Mutations in a minibinder against a polymer-forming cytoskeletal protein

A proline in a loop between two strands is the most distinctive residue of this site on the polymer-forming cytoskeletal protein from Thalassovita. The binder is a 64-residue minibinder. All structures and binding effects described here are computed, not measured.

Target sequence: MTSSAIPQTTPERKRSLIGEDVRITGSLTTRGILEFGGEIRGELTADTLVLTRTARVHGKIRARHLTIEGTLQGSAAALNLTLRPSAIVSADLTCERICIEPGAQIEGRIGKLAAYDLGIHASGSASV

Starting binder: NNSRRRRIYMPFEIEFTDKNGNPRKITILVPEGEKLTIDLAKYPGDLVIRSQYPIVEEEEEEEQ

Predicted starting complex, target first:
């Protein structure tokens, strides 16, 4: 039974935008694309996350694709991690691949991503 | 002025353990416009990385 009667199995990937005037303490989670430009103390989770130039993150990030143009203090786990020239990162990073563009300021540890670092590791594998 | 070209390099100091288990410390100079790509599937251990102050190098035009 491949064509289930359930609604579309691929939810539309929504893009959320959080502007620079937003301050969050706690957790912000989406399954979609998030462009975050605010300040958060806590955790950010998204499929695709862009920390824009105004972003200030103090805590933990989990994403599959993470692009940083703003400030991160703490830790991040991502499959693909890109530090743009404006990035300021003081963090422990775990990833499969990191690209660092000149201008980016980085200090921290970079290690290999383990499956559990993304938490759920959405293993929508049909066999399991 | 266009007769004086500037090259900007971003140094990245990287500490890691090499294939033989020896600690290593290197500095990679990445020219502006390029990027440093690290594929962690190829490295057995953690890296400690620290960006350094940019190096501005003024290059004279190649002479004939």
């Amino acid at each position: 039974m491949t064509s289930s009667a359930i609604p579309q199995t691929t939810p539309e990937r929504k893009r959320s935008l959080i502007g620079e005037d937003v301050r969050i303490t706690g957790s912000l989670t989406t399954r979609g694309i998030l462009e975050f430009g605010g300040e958060i103390r806590g955790e950010l989770t998204a499929d695709t996350l862009v920390l824009t130039r105004t972003a200030r993150v103090h805590g933990k990030i989990r994403a599959r694709h993470l692009t940083i143009e703003g400030t991160l203090q703490g830790s991040a786990a991502a499959l693909n991690l890109t530090l743009r020239p404006s990035a300021i990162v003081s963090a422990d990073l775990t990833c499969e691949r990191i690209c660092i563009e000149p201008g980016a300021q980085i200090e921290g540890r970079i290690g290999k991503l383990a499956a559990y670092d993304l938490g759920i590791h959405a293993s929508g594998s049909a066999s399991v | 002025n266009n007769s004086r070209r500037r090259r900007i390099y971003m140094p990245f100091e990287i500490e890691f353990t090499d294939k033989n288990g020896n600690p290593r410390k290197i500095t990679i100079l990445v020219p502006e416009g390029e990027k440093l790509t690290i594929d962690l599937a190829k490295y057995p251990g953690d890296l400690v990385i620290r960006s350094q102050y940019p190096i501005v190098e003024e290059e004279e035009e190649e002479e004939q």

The proline, target Pro102, touches binder Met10 and Val30. Beside it, the binder's third strand pairs with the target backbone at Ile98 and Ile100, and its fourth strand pairs at Ile106, Gly108 and Ile110. Each variant is compared with the template, the best design so far, which is initially the starting binder. All mutations are in the binder.

Swapping in Leu36→Ile is predicted to leave a weaker binder. This third-strand position keeps its backbone hydrogen bond to target Ile100 but stops packing against that residue, and binder Thr37 loses contact with target Cys99. Isoleucine branches closer to the backbone than leucine, which probably shortens its reach here. Leu36 stays.

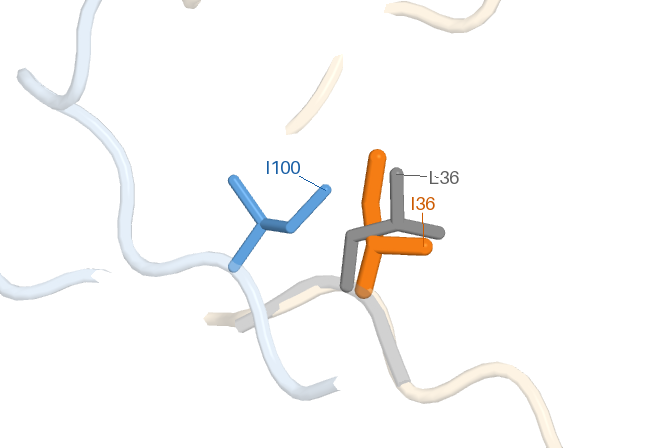
Leu36→Ile beside target Ile100, with the old side chain gray, the new one orange and target residues blue. These views use one predicted model apiece and draw its polar contacts as dashes; only those that persist from model to model count as bonds in the text.

Leu40→Met makes predicted binding stronger. The loop leucine packs against target Cys95, Glu96, Ile110 and Gly111 and forms a backbone hydrogen bond with Glu96. Methionine keeps all of this and also reaches Lys112, plausibly because it is longer and more flexible. Binder Tyr43 gains a backbone hydrogen bond to target Lys112 and binder Asp46 meets target Gly111, although the salt bridge from binder Arg50 to target Glu107 drops out of this model. The variant becomes the template.

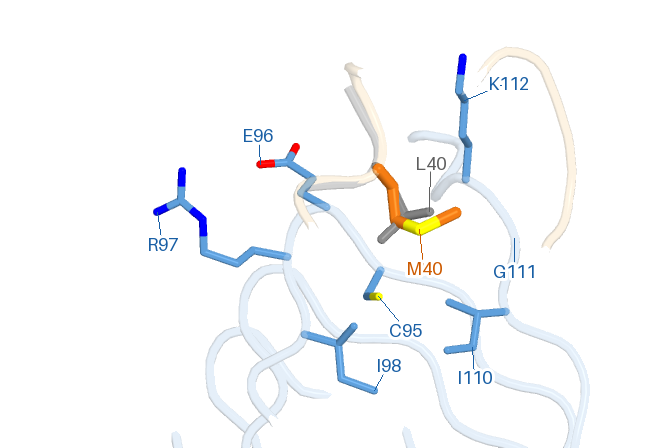
Leu40→Met with target Cys95, Glu96, Ile110, Gly111 and Lys112.

Applied to this template, Asp46→Ala is predicted to be detrimental to binding. The loop aspartate rests against target Arg109 and Gly111, whereas alanine touches only Arg109, and binder Tyr43 loses its bond to target Lys112. Removing a negative charge near these basic target residues may account for the decline. Asp46 is retained.

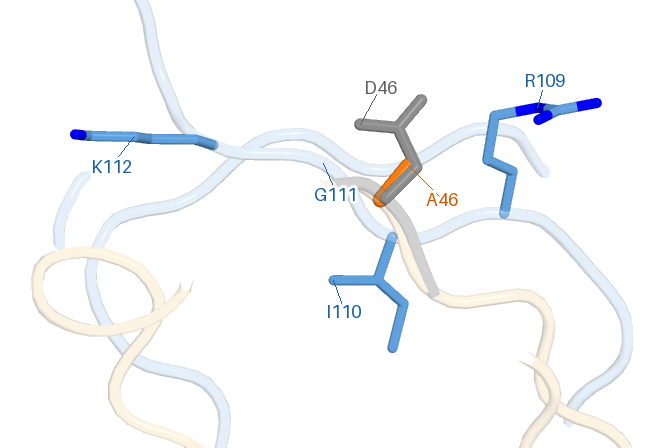
Asp46→Ala with target Arg109, Ile110, Gly111 and Lys112.

Here Phe12→Leu is examined, and computed binding is diminished. From the first strand, phenylalanine spans target Ile100 and Ile106. Leucine reaches only Ile100, and binder Leu36 also stops packing there. An aromatic ring appears to fill this hydrophobic space more completely, and the template keeps it.

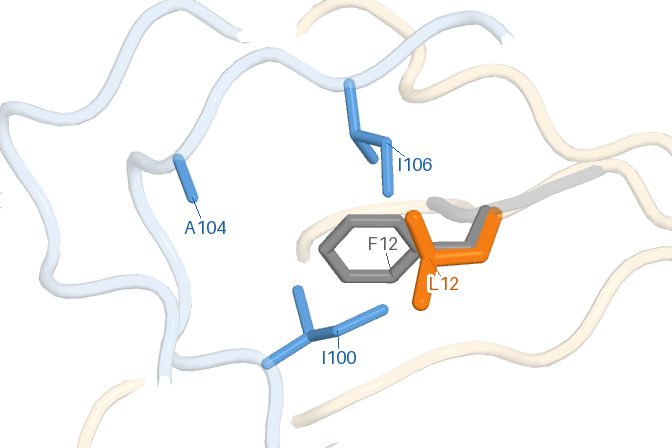
Phe12→Leu with target Ile100, Ala104 and Ile106.

Were the template to take on Leu47→Ile, the expected result would be improved binding. Both residues form the same backbone hydrogen bond from the fourth strand to target Ile110, and binder Asp46 loses its contact with target Gly111, so the contacts do not explain the gain. Isoleucine's preference for strand conformations may contribute. The mutation joins Met40 in the template.

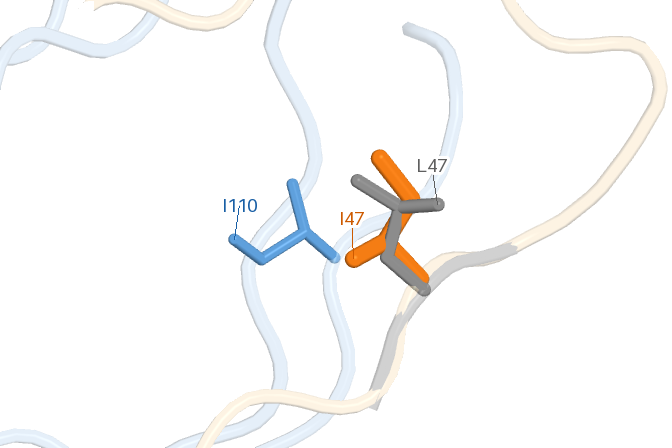
Leu47→Ile beside target Ile110.

The Ile49→Val variant is predicted to bind about as well as the template. Like isoleucine, valine packs from the fourth strand against target Ile106 and Ile110 and forms a backbone hydrogen bond with Gly108. Binder Val48 picks up a contact with target Arg109. A slightly smaller branched hydrophobic residue seems to suffice, but with no clear gain, Ile49 remains.

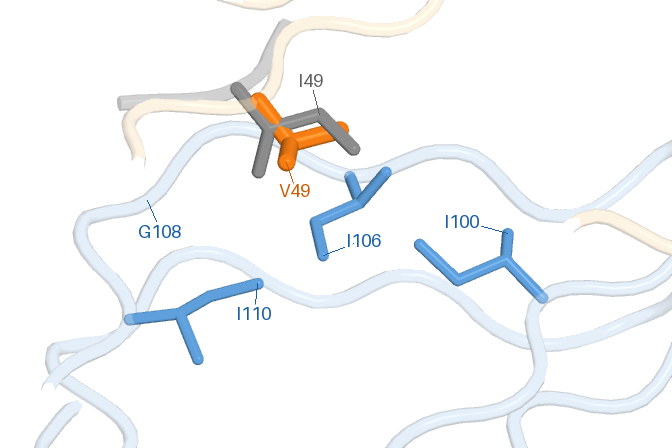
Ile49→Val with target Ile100, Ile106, Gly108 and Ile110.

Swapping in Ile49→Gln is expected to leave a far weaker binder. The variant cannot be placed reliably on the target, so its contacts are unknown. A polar amide would probably lack hydrogen-bond partners between target Ile106 and Ile110, where the isoleucine packs. The template is unchanged.

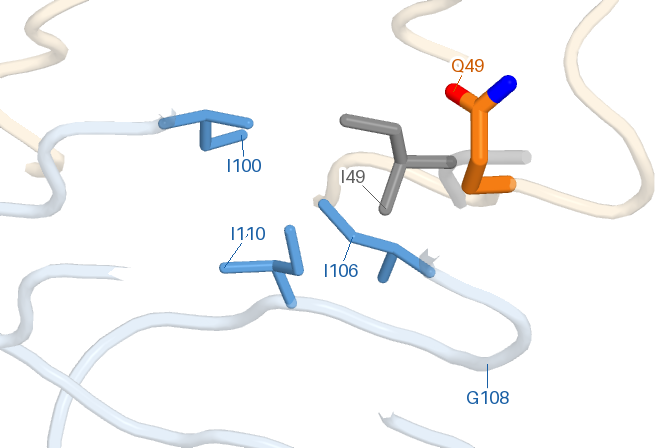
Ile49→Gln with target Ile100, Ile106, Gly108 and Ile110.

Arg50→Pro makes predicted binding much weaker. In the current template, this fourth-strand arginine lies against target Glu107 and forms a salt bridge with it. The variant has no dependable bound arrangement. Proline removes both the charge and a backbone hydrogen-bond donor, and it may distort the strand, so the loss cannot be assigned to the salt bridge alone. Arg50 stays.

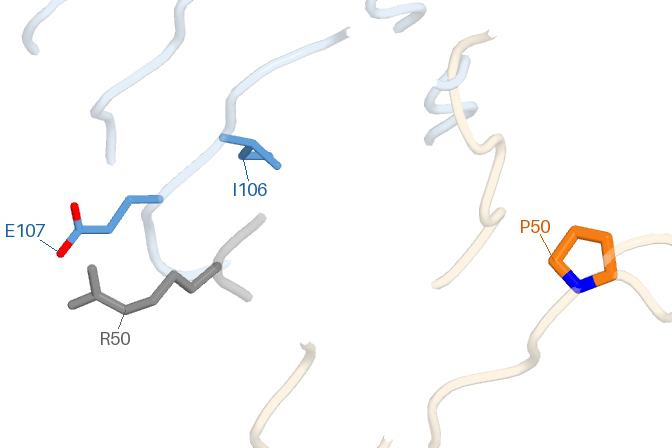
Arg50→Pro, laid onto the template's pose, with target Ile106 and Glu107.

Applied to the template, Asp46→Asn is predicted to harm binding. Both side chains touch target Arg109, so the contacts offer no explanation. Asparagine preserves the shape but, like alanine, lacks the charge, which suggests that the position benefits from a carboxylate near the target's basic residues. The aspartate is kept.

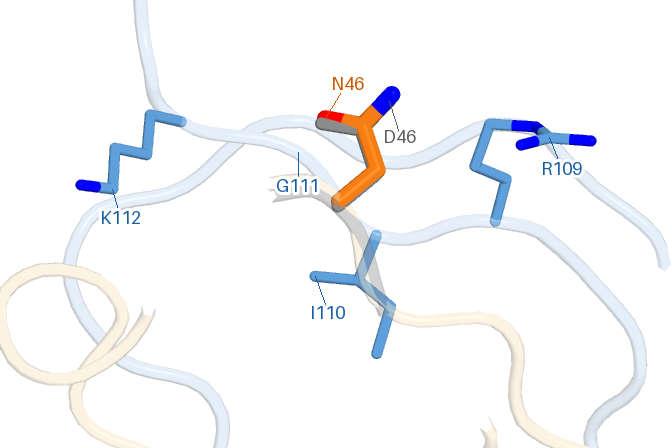
Asp46→Asn with target Arg109, Ile110, Gly111 and Lys112.

When Glu32→Lys is examined, modelled binding is essentially unaffected. Either loop residue only grazes target Pro102, and the charge probably matters little so far toward the edge of the interface. The mutation is not carried forward.

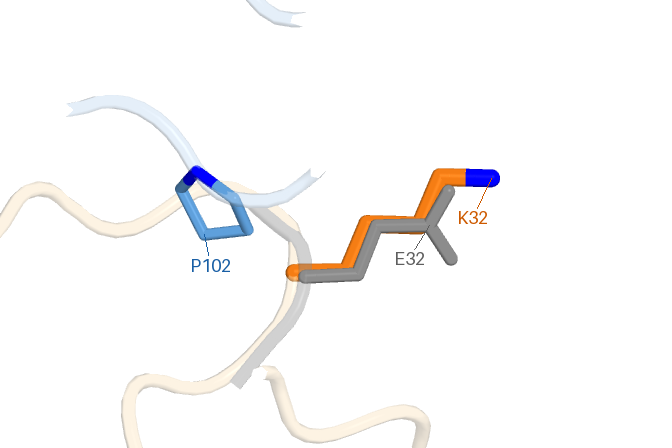
Glu32→Lys near target Pro102.

Were the template to take on Ile49→His, the predicted result would be a large loss of binding. Isoleucine packs against target Ile106 and Ile110, while the histidine variant yields no trustworthy complex. Together with the glutamine and valine results, this suggests that the space suits branched hydrocarbon side chains and not polar ones. Ile49 is retained.

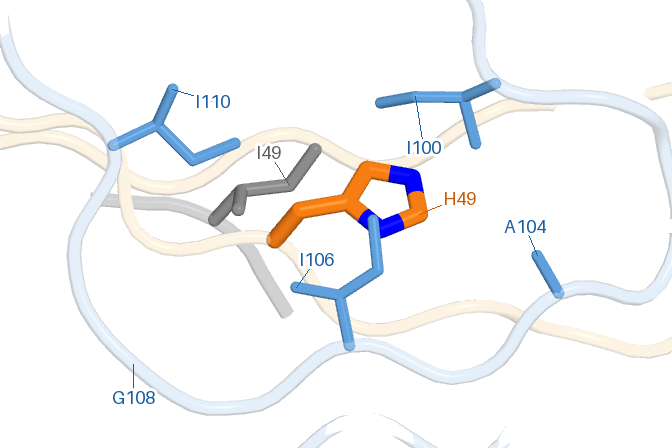
Ile49→His with target Ile100, Ala104, Ile106, Gly108 and Ile110.

The Leu36→Val variant is computed to bind the target worse. Valine keeps the backbone bond to target Ile100 but loses the packing against it, and a new contact between binder Val48 and target Arg109 does not compensate. Both residues that branch next to the backbone thus seem to lack leucine's reach. Leu36 remains.

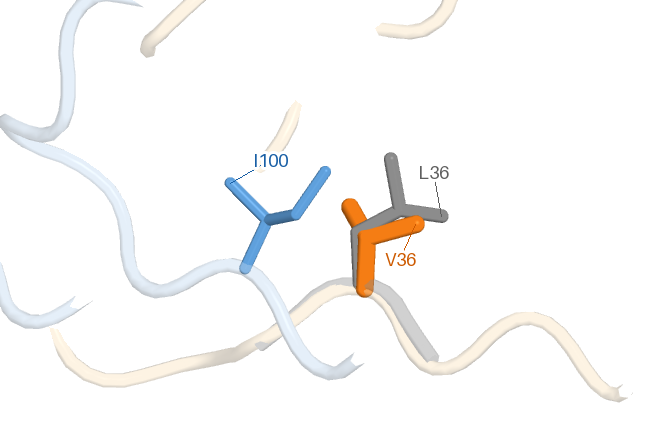
Leu36→Val beside target Ile100.

Swapping in Gly33→Met is predicted to weaken the binder. The loop glycine brushes target Pro102, and methionine makes no persistent contact with the target. So small a change in contact explains little, though the loop may need backbone angles that glycine adopts easily. Gly33 is kept.

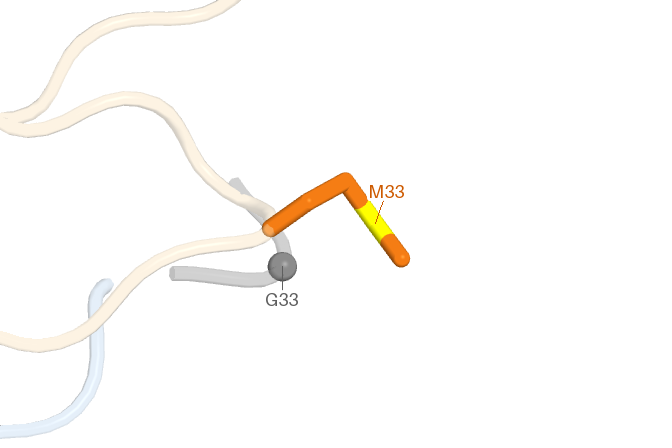
Gly33→Met, with no target residue near enough to be drawn.

Glu34→Ile makes computed binding weaker. The loop glutamate lightly touches target Glu101 and Pro102, and isoleucine only Pro102. These marginal contacts give no clear cause, but a hydrophobic side chain may be poorly suited to a position with so little to pack against. The template keeps Glu34.

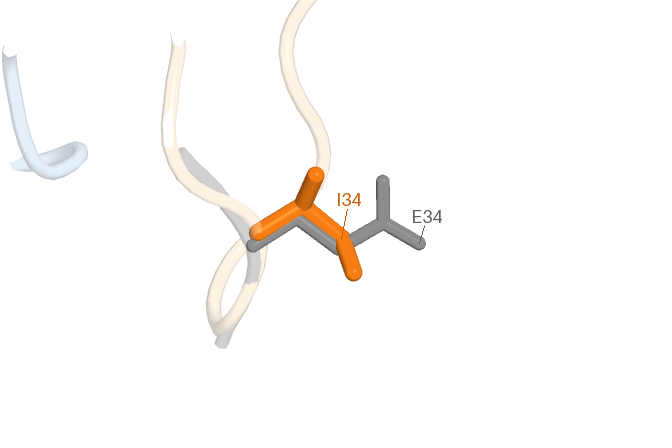
Glu34→Ile, with no target residue within drawing range.

Applied to the template, Ser51→Ile is predicted to be severely detrimental. This fourth-strand serine lies against target Gln105 and bonds to the backbone of Ile106 through both its own backbone and its hydroxyl. No reliable placement emerges for the variant. Isoleucine cannot supply the hydroxyl's bond, and its bulk may crowd the paired strands. Ser51 stays.

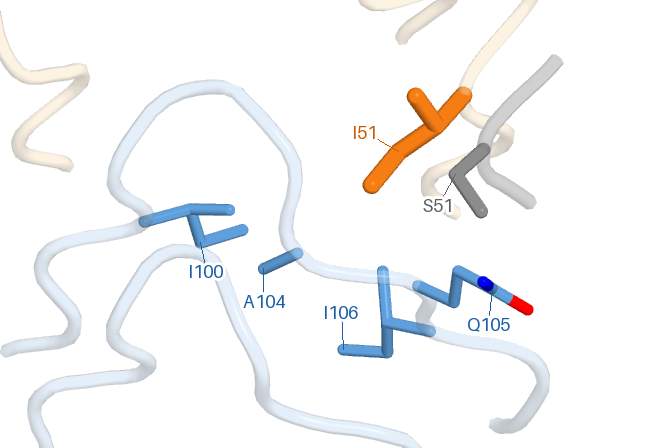
Ser51→Ile with target Ile100, Ala104, Gln105 and Ile106.

Here Phe12→Tyr is examined, and predicted binding is enhanced. The ring still packs against target Ile100 and Ile106, and the added hydroxyl forms hydrogen bonds to the backbone of Glu101 and Ala104. Tyrosine apparently suits a hydrophobic space bordered by a loop with available backbone groups. The variant becomes the template.

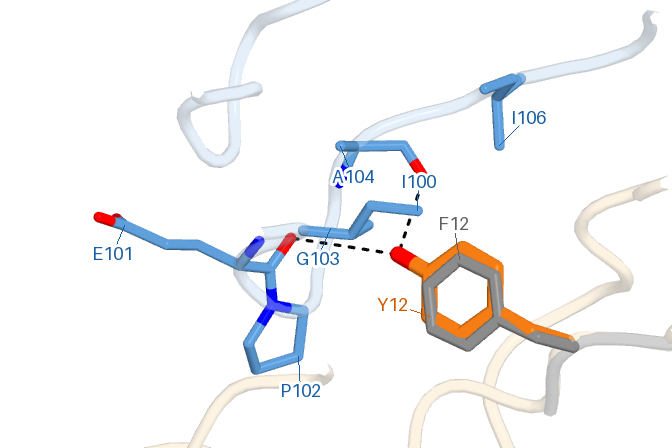
Phe12→Tyr with target Ile100, Glu101, Ala104 and Ile106.

The best design overall carries Phe12→Tyr + Leu40→Met + Leu47→Ile. It is predicted to bind far better than the starting binder, and its interface is modelled with confidence.

Final binder: NNSRRRRIYMPYEIEFTDKNGNPRKITILVPEGEKLTIDMAKYPGDIVIRSQYPIVEEEEEEEQ

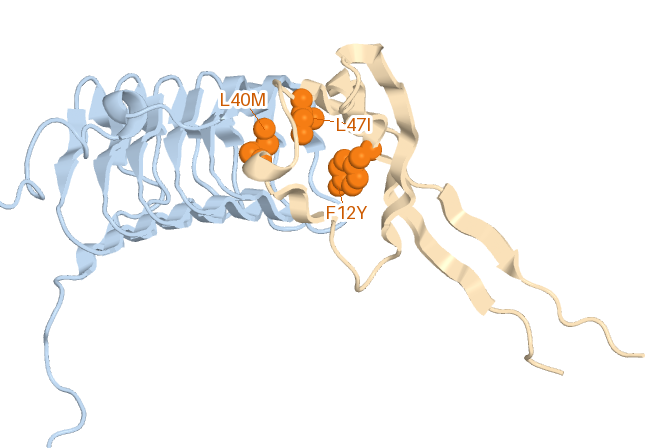
The final complex, with the target pale blue, the binder pale orange and side chains that differ from the start as orange spheres.

Against this target, the predictions favor a binder that pairs with both strands, through binder positions 36 and 38 on one side and 47, 49 and 51 on the other, and covers the target's isoleucines with hydrophobic side chains. Binder position 12 does best with tyrosine, which combines ring packing with bonds to the target loop. Position 36 prefers leucine, 40 methionine and 47 isoleucine, while 49 accepts isoleucine or valine. Among the polar positions, the models favor aspartate at 46, arginine at 50 opposite target Glu107, and serine at 51. Binder Met10, Val30, Lys35, Thr37, Ile38 and Tyr43 also contact the target, but their preferences are untested.

The predictions argue most strongly against polar residues at binder position 49, proline at 50 and a bulky hydrophobic replacement at 51. They also disfavor leucine at 12, isoleucine or valine at 36, loss of the charge at 46, and the hydrophobic substitutions tried at 33 and 34, while position 32 tolerates either charge.